An acidic protein surface poses a chemical problem for any binder: its carboxylates are well solvated, and a partner that displaces their water has to offer something in return. The target here, the glycine cleavage system H protein from Cutibacterium, presents such a site, with aspartates and glutamates scattered around a patch of leucine, valine and proline. The binder is a 63-residue minibinder with two helices.

Target sequence: MTEIPDDVLCTSDHLWIRPGNGDRVRVGVTSALLDQFGPVESLSLPDDGEEIVAGDTCGDLEFSSRSWEFVSPFAGEVVSVNQSVDTDLLEADPWGDGWLFDVRLSDPEELNELLDPDEYLASMGE

Starting binder sequence: PSRRETIRNIRVLTMFYMIIIRKLLNRYIAGKVSREETIRRLRRLIEDLIENIIDIIRKYLNQ

Co-folded model of the target and the binder:
Amino acid sequence: MTEIPDDVLCTSDHLWIRPGNGDRVRVGVTSALLDQFGPVESLSLPDDGEEIVAGDTCGDLEFSSRSWEFVSPFAGEVVSVNQSVDTDLLEADPWGDGWLFDVRLSDPEELNELLDPDEYLASMGE
Amino acid sequence: PSRRETIRNIRVLTMFYMIIIRKLLNRYIAGKVSREETIRRLRRLIEDLIENIIDIIRKYLNQ
Repeated sequence: MTEIPDDVLCTSDHLWIRPGNGDRVRVGVTSALLDQFGPVESLSLPDDGEEIVAGDTCGDLEFSSRSWEFVSPFAGEVVSVNQSVDTDLLEADPWGDGWLFDVRLSDPEELNELLDPDEYLASMGE
Repeated sequence: PSRRETIRNIRVLTMFYMIIIRKLLNRYIAGKVSREETIRRLRRLIEDLIENIIDIIRKYLNQ
């Protein structure tokens, strides 16, 4: 059974979103993604200051079997990137210290489109 | 941070928590979470929100 924090919202693309400092949200990947595809070989994150657009790719993970692109659920500006994250930290603590980047949202109402943990599990057919 | 920025930060933070709380209550109504567990999660969420609001206000007052 996959245990998902109760204080996150998710996307069907396996991102989790949690409130960050002030007007920003923190983004990471779910443990379910990592459980499904195995060890991460590399990650590519957006640049600090980069504008992201809802529906556009904003980064990726490389697994031995495939690549996985992150699709942004919202528009905003990347205001912080986790300078400590590497593949080991991501796999050790994907819901916490393995976070990826923070975004200042252009339209916070876009958060209403996100999935709660139960909705996310249902999206995976579990 | 300016007064306008501080108010915006509180609004965004509050919106995020209200979305999570609304979804939690819907799960309770649907019978997917017990009453006691719903109250426990709600208490934790509200405590987190208060701490974050205080941190935002503290930053404004210390400038």

Every structure and binding outcome described here comes from prediction, and none has been measured.

In the starting model, the binder's first helix makes most of the contacts. Its F16 sits among target L9, I17, R18, P19, V25 and L111, with binder V12, M15, Y17, I19 and I20 packed around it. Toward one end of that helix, R8 forms a salt bridge with target D23. Toward the other, K23 pairs with target E119, and R27 with target D116 and D118. The second helix brings R44, L45 and D48 up to the target loop carrying D6 and D7. All mutations are in the binder, and each variant is compared with its parent, the best design up to that point.

The first variant combines Y17H with I20G, and predicted binding is reduced. In the parent, Y17 rests on target P19, while I20 lies against target D7 and L9. Histidine offers a smaller, more polar ring, and glycine removes the side chain altogether while making the helix more flexible. The variant cannot be placed reliably on the target, so lost packing is an inference, and either mutation could be responsible. Neither is kept.

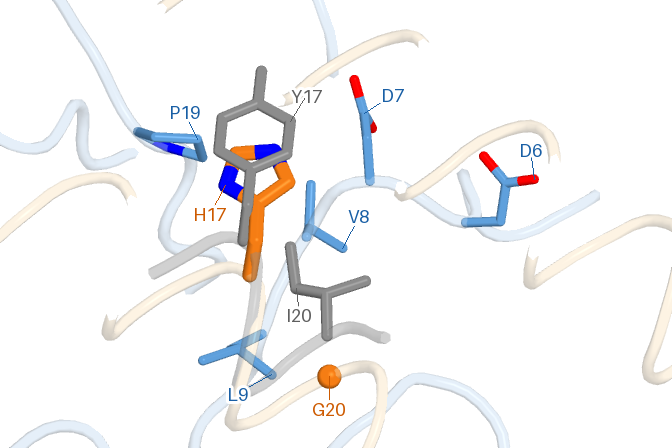
Binder mutations Y17H and I20G near target D7, L9 and P19, with old side chains in gray, new ones in orange and target residues in blue. Dashes in these pictures mark polar contacts in a single prediction; the text follows the consensus of the predictions, so the two can differ.

With M15R and R41N, predicted binding is essentially unchanged. Binder M15 touches target P108 and E109, and arginine keeps the proline contact while forming a salt bridge with the glutamate. On the second helix, N41 settles against target D6, which R41 only grazes. Meanwhile, binder N9 loses its hydrogen bond to the backbone of target D23. The gains and losses may cancel, or the new salt bridge may be worth little, as is common for ion pairs exposed to water. The parent stays as it is.

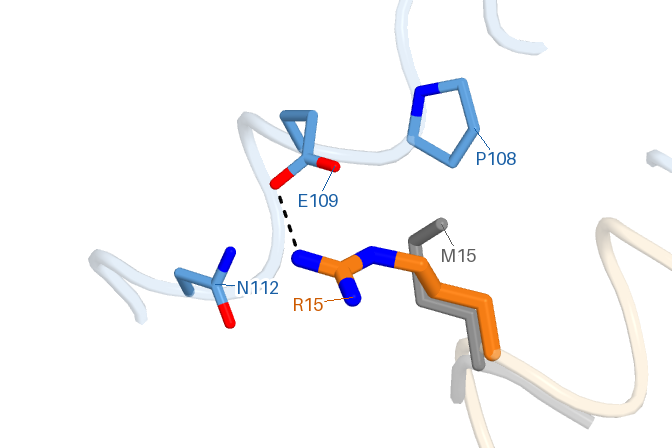
Binder mutation M15R beside target P108, E109 and N112.

Pairing M15I with R27Y makes the modelled interaction weaker. The parent's R27 forms salt bridges with target D116 and D118, and a neutral tyrosine cannot balance that cluster of negative charge. Isoleucine is also shorter than methionine and may reach target P108 and E109 less easily. Lost charge pairing is a plausible cause, but there is no dependable model of this complex, and the two effects cannot be separated. Both mutations are dropped.

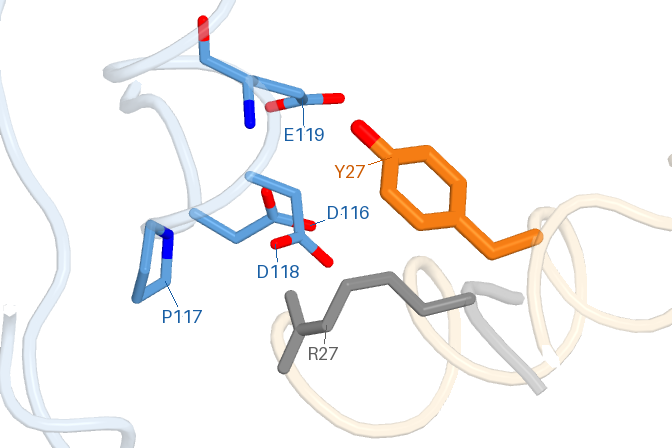
Binder mutation R27Y with target D116, P117, D118 and E119.

Next come F16Y and D48A, and computed binding goes up. The tyrosine keeps contact with target P19, V25 and L111, but trades target L9, I17 and R18 for D23, L105 and P108, and it hydrogen bonds to the D23 backbone. Binder D48 sits close to target D7 in the parent, so alanine removes a meeting of like charges without making a steady contact of its own.

Nearby contacts shift too. Binder L13 and I20 reach target G20 and P19 respectively, and binder K23 gains a hydrogen bond to the backbone of target N112, while binder N9 lets go of target D23. Relief of repulsion and the reseated ring are both reasonable explanations, and this variant does not distinguish them. It becomes the parent.

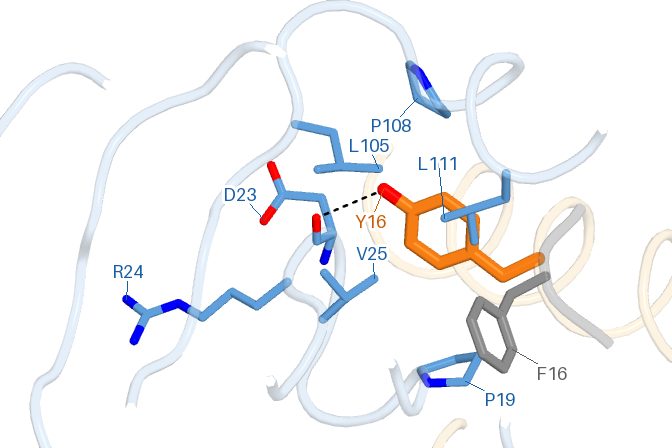
Binder mutation F16Y among target P19, D23, V25, L105, P108 and L111.

K59E, made alone, sends computed binding sharply down. Neither lysine nor glutamate at this second-helix position makes a steady contact with the target. The differences appear elsewhere: binder Y16 moves its hydrogen bond from the backbone of target D23 to that of target D7, binder V12 and L13 lose their respective contacts with target D23 and G20, and binder N9 regains its hold on target D23. Extra negative charge could be unwelcome near an acidic protein, but the local contacts do not explain so large a drop. The parent keeps K59.

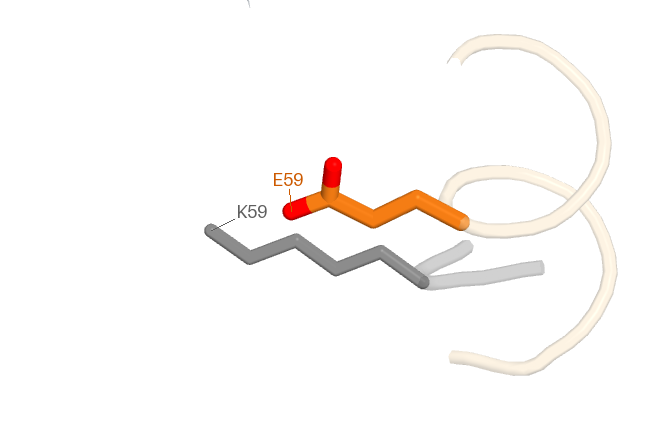
Binder mutation K59E, with no target residue close enough to be drawn.

When N9Y is combined with L45R, the modelled interaction gets much weaker. The parent's N9 lies against target G22, in a loop where a bulky ring may not fit, and its L45 lies against target D7. Arginine next to an aspartate looks attractive on paper, but opposite charges help only when geometry allows, and the leucine may also support packing between the binder's helices. No trustworthy bound arrangement emerges to test either idea, and the variant is set aside.

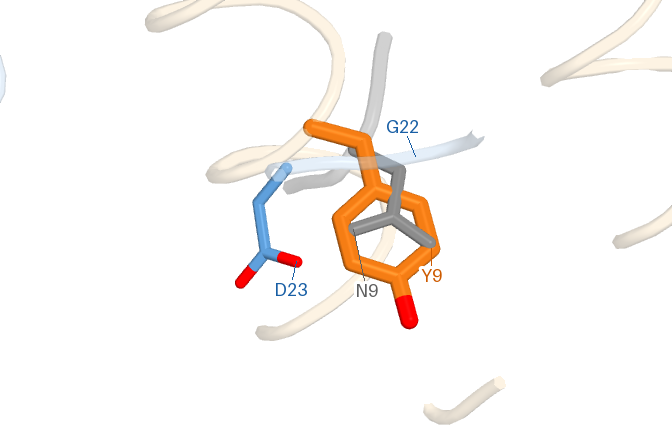
Binder mutation N9Y next to target G22 and D23.

Y17N together with I19K greatly reduces predicted binding. In the parent, Y17 covers target P19, and I19 fits against target L111 and N112. Asparagine gives up the broad aromatic face that suits a proline ring, while lysine brings a charge to a spot beside a leucine. The variant's position on the target is uncertain, but both changes plausibly erode the nonpolar center of the interface. The parent is retained.

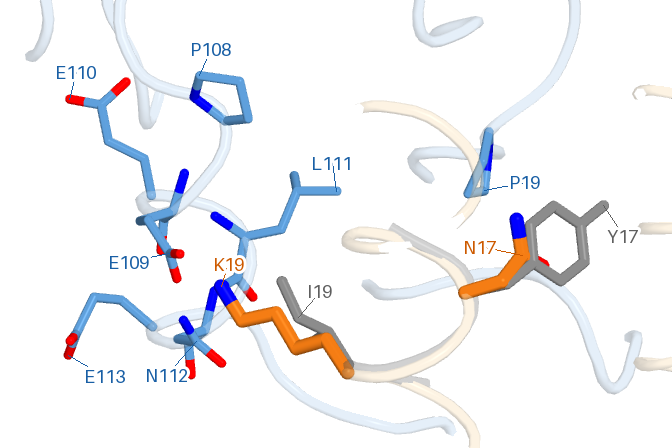
Binder mutations I19K and Y17N, with the variant laid onto the parent's pose, near target P19, L111 and N112.

The combination of N9H and L45R also lowers computed binding steeply. Once more the complex has no reliable geometry, so the fate of the parent's contacts with target G22 and D7 is unknown. Histidine is smaller than tyrosine, yet the result resembles that of N9Y with L45R, which casts suspicion on the shared arginine. That falls short of proof, because L45R is not tested alone and binder position 9 might tolerate neither ring. Neither mutation goes forward.

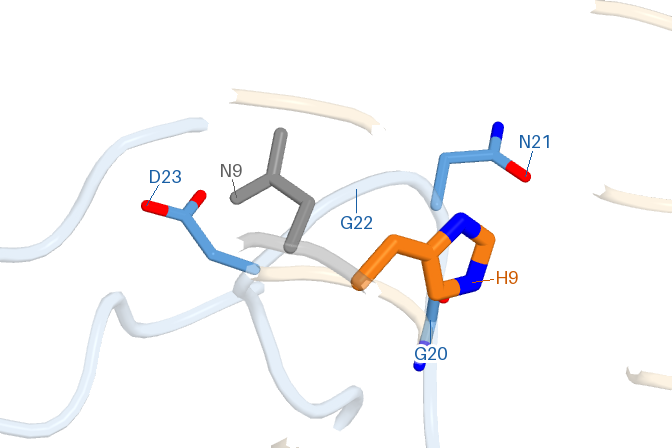
Binder mutation N9H beside target G20, N21, G22 and D23.

With Y16M and K59E together, predicted binding is improved. Methionine retains the tyrosine's contacts with target P19, D23, V25, P108 and L111, giving up target L105 and the hydrogen bond to the D23 backbone. Binder E59 again has no steady partner.

The comparison with K59E alone is informative, since the two variants differ only at position 16. When E59 is present, methionine is strongly favored over tyrosine, perhaps because a flexible nonpolar chain adapts to the patch and has no hydroxyl to satisfy. Whether E59 itself helps alongside methionine is not established. Both mutations pass into the new parent.

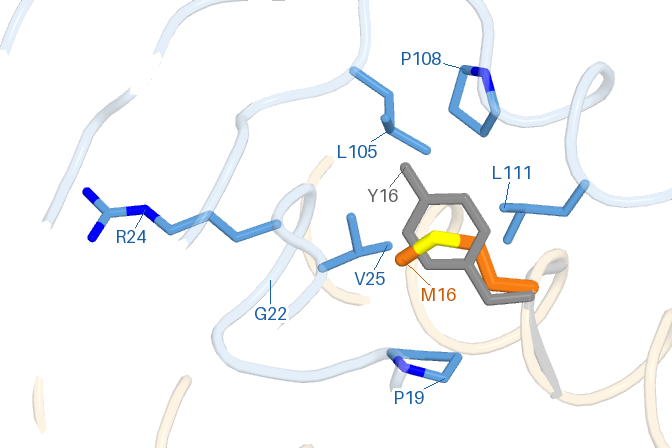
Binder mutation Y16M among target P19, V25, L105, P108 and L111.

Introducing I19R and R41Q leaves the modelled interaction far weaker. Binder I19 still meets target L111 and N112 in this parent, and R41 now forms salt bridges with target D6 and D118. The variant, which finds no convincing placement, thus adds a charge at a packing position and removes one from between two carboxylates. It echoes the variant containing I19K. However, the earlier tolerance of R41N does not clear R41Q, because R41 was hardly engaged in the starting design. The pair is discarded.

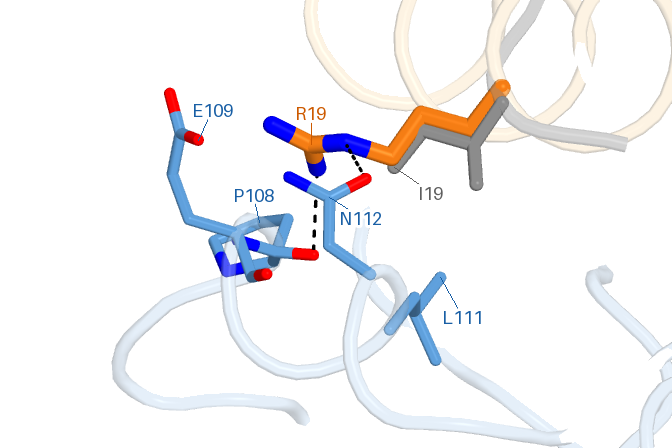
Binder mutation I19R facing target P108, E109, L111 and N112.

For I19Q with K23N, computed binding falls a long way. The parent's K23 does two jobs: its chain lies along target L9, N112 and D116, and it donates hydrogen bonds to the backbone of target N112 and L114. Asparagine is probably too short to do the same, and glutamine at binder position 19 puts a polar amide beside target L111. The bound structure is too uncertain to confirm either explanation, and the parent stands.

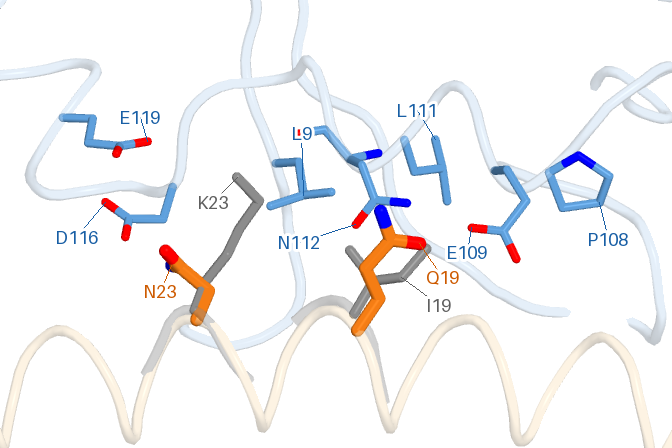
Binder mutations K23N and I19Q, with the variant laid onto the parent's pose, near target L9, L111, N112 and D116.

The single mutation L45I makes the modelled interaction stronger. Leucine touches target D7, whereas isoleucine touches target D6. New contacts appear on both helices: binder I20 meets target D7, binder R44 leans on target D6, and binder R22 hydrogen bonds to target N112. These two amino acids are isomers, so the benefit presumably comes from shape, with branching nearer the backbone letting the helices settle a little differently. I45 is carried forward.

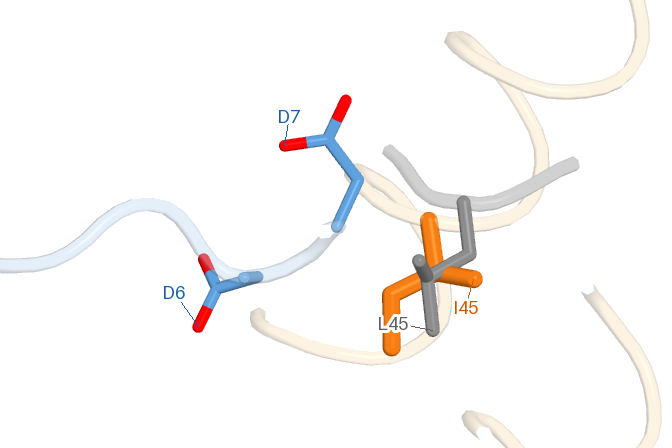
Binder mutation L45I beside target D6 and D7.

M16D and R41Y together give a large reduction in predicted binding. In the parent, M16 is surrounded by target P19, D23, P108 and L111. An aspartate there would have to shed water against nonpolar groups while approaching another carboxylate. Tyrosine at binder position 41, for its part, cannot preserve the salt bridge to target D118. Either could be costly, though the prediction offers no credible complex to inspect. Neither change is adopted.

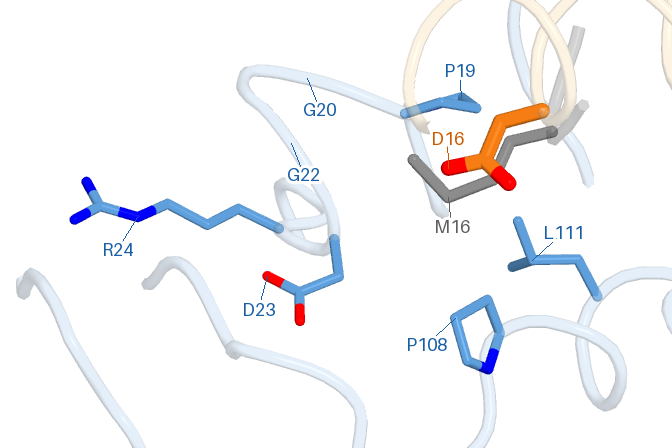
Binder mutation M16D among target P19, D23, P108 and L111.

After R3L and E59R, computed binding holds about level. Binder position 3 has no lasting contact with the target as either residue. In this parent E59 hydrogen bonds to target N21, which the arginine only brushes. Unless the two mutations offset each other, that bond contributes little. The tolerated charge reversal also argues against drawing a simple charge rule from the earlier K59E result. The parent remains in place.

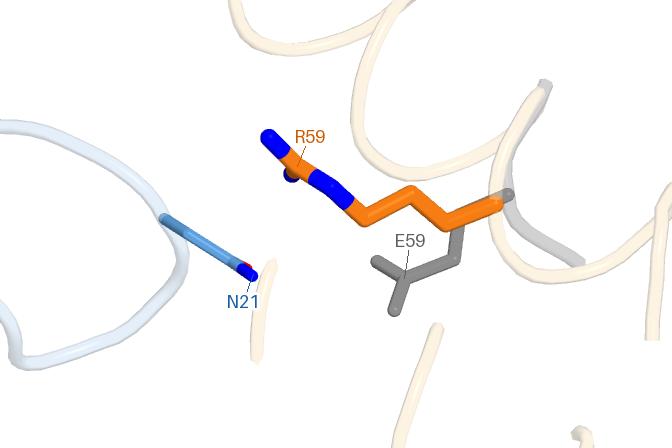
Binder mutation E59R near target N21.

A variant carrying I19V and K23R has a much weaker modelled interaction. Valine still touches target L111 and N112, although with one carbon fewer than isoleucine. Arginine keeps the hydrogen bonds to the backbone of target N112 and L114 and adds a salt bridge with target E119, but it loses the lysine's packing against target L9 and D116. Poorer nonpolar contact at either position may be the cause. Even conservative substitutions can apparently disturb a close fit, and these are not kept.

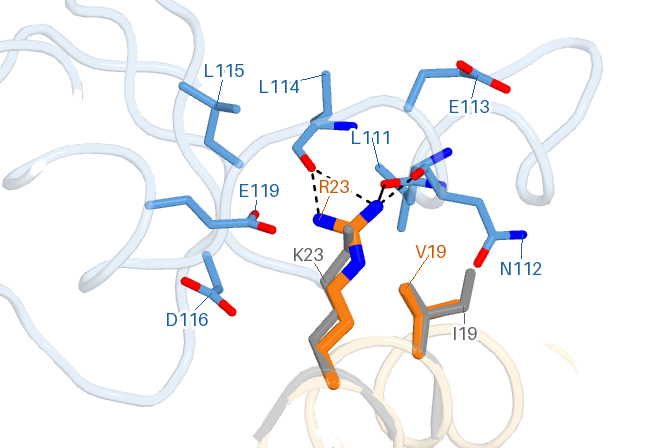
Binder mutations K23R and I19V with target L111, N112, L114, D116 and E119.

With I45M alone, predicted binding is strongly reduced. Methionine touches target D6 just as isoleucine does, but binder M15 loses contact with target E109 and binder I20 with target D7. Since isoleucine outperforms both leucine and methionine here, hydrophobicity alone seems insufficient. A compact, beta-branched side chain may help position the first helix. The parent keeps I45.

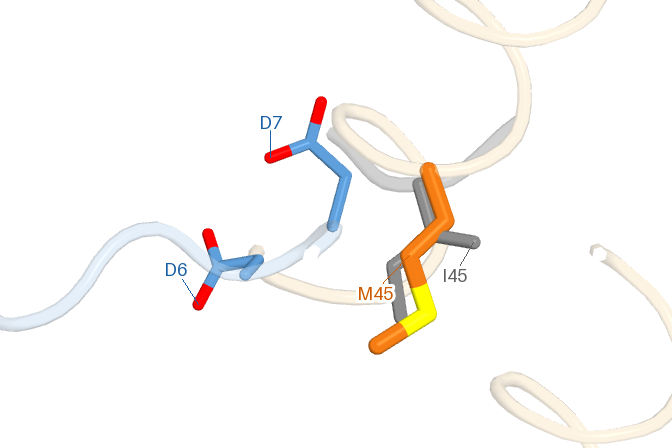
Binder mutation I45M beside target D6 and D7.

The best design overall is therefore the one produced by L45I. It differs from the start by F16M, L45I, D48A and K59E, its predicted binding is far stronger, and its interface is modelled with confidence.

Final binder sequence: PSRRETIRNIRVLTMMYMIIIRKLLNRYIAGKVSREETIRRLRRIIEALIENIIDIIREYLNQ

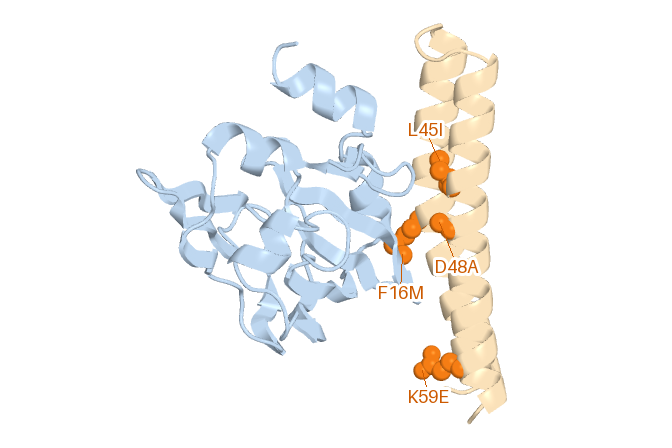
The whole final complex, with the target in pale blue, the binder in pale orange and the side chains that differ from the start as orange spheres.

Against this target, the predictions favor a helix with a nonpolar center and basic flanks. At the center, they favor methionine at binder position 16, between target P19, P108 and L111, supported by an aromatic Y17 and by isoleucines at 19 and 20. On the flanks, binder K23 reaches the backbone of target N112 and L114, R8 pairs with target D23, R27 and R41 with target D118, and R44 with target D6. Beside the target's D6 and D7, the preferred binder residues are isoleucine at 45 and a small neutral side chain at 48. Binder position 15 appears to accept arginine, while the effect of position 59 depends on context.

The predictions disfavor variants that put charge at binder position 16 or 19, shrink the central side chains, replace K23 or R27, or place methionine or arginine at 45. Most of that evidence comes from paired mutations, so the firmest preferences are those isolated at 16 and 45, where the fit of a nonpolar side chain appears to matter most.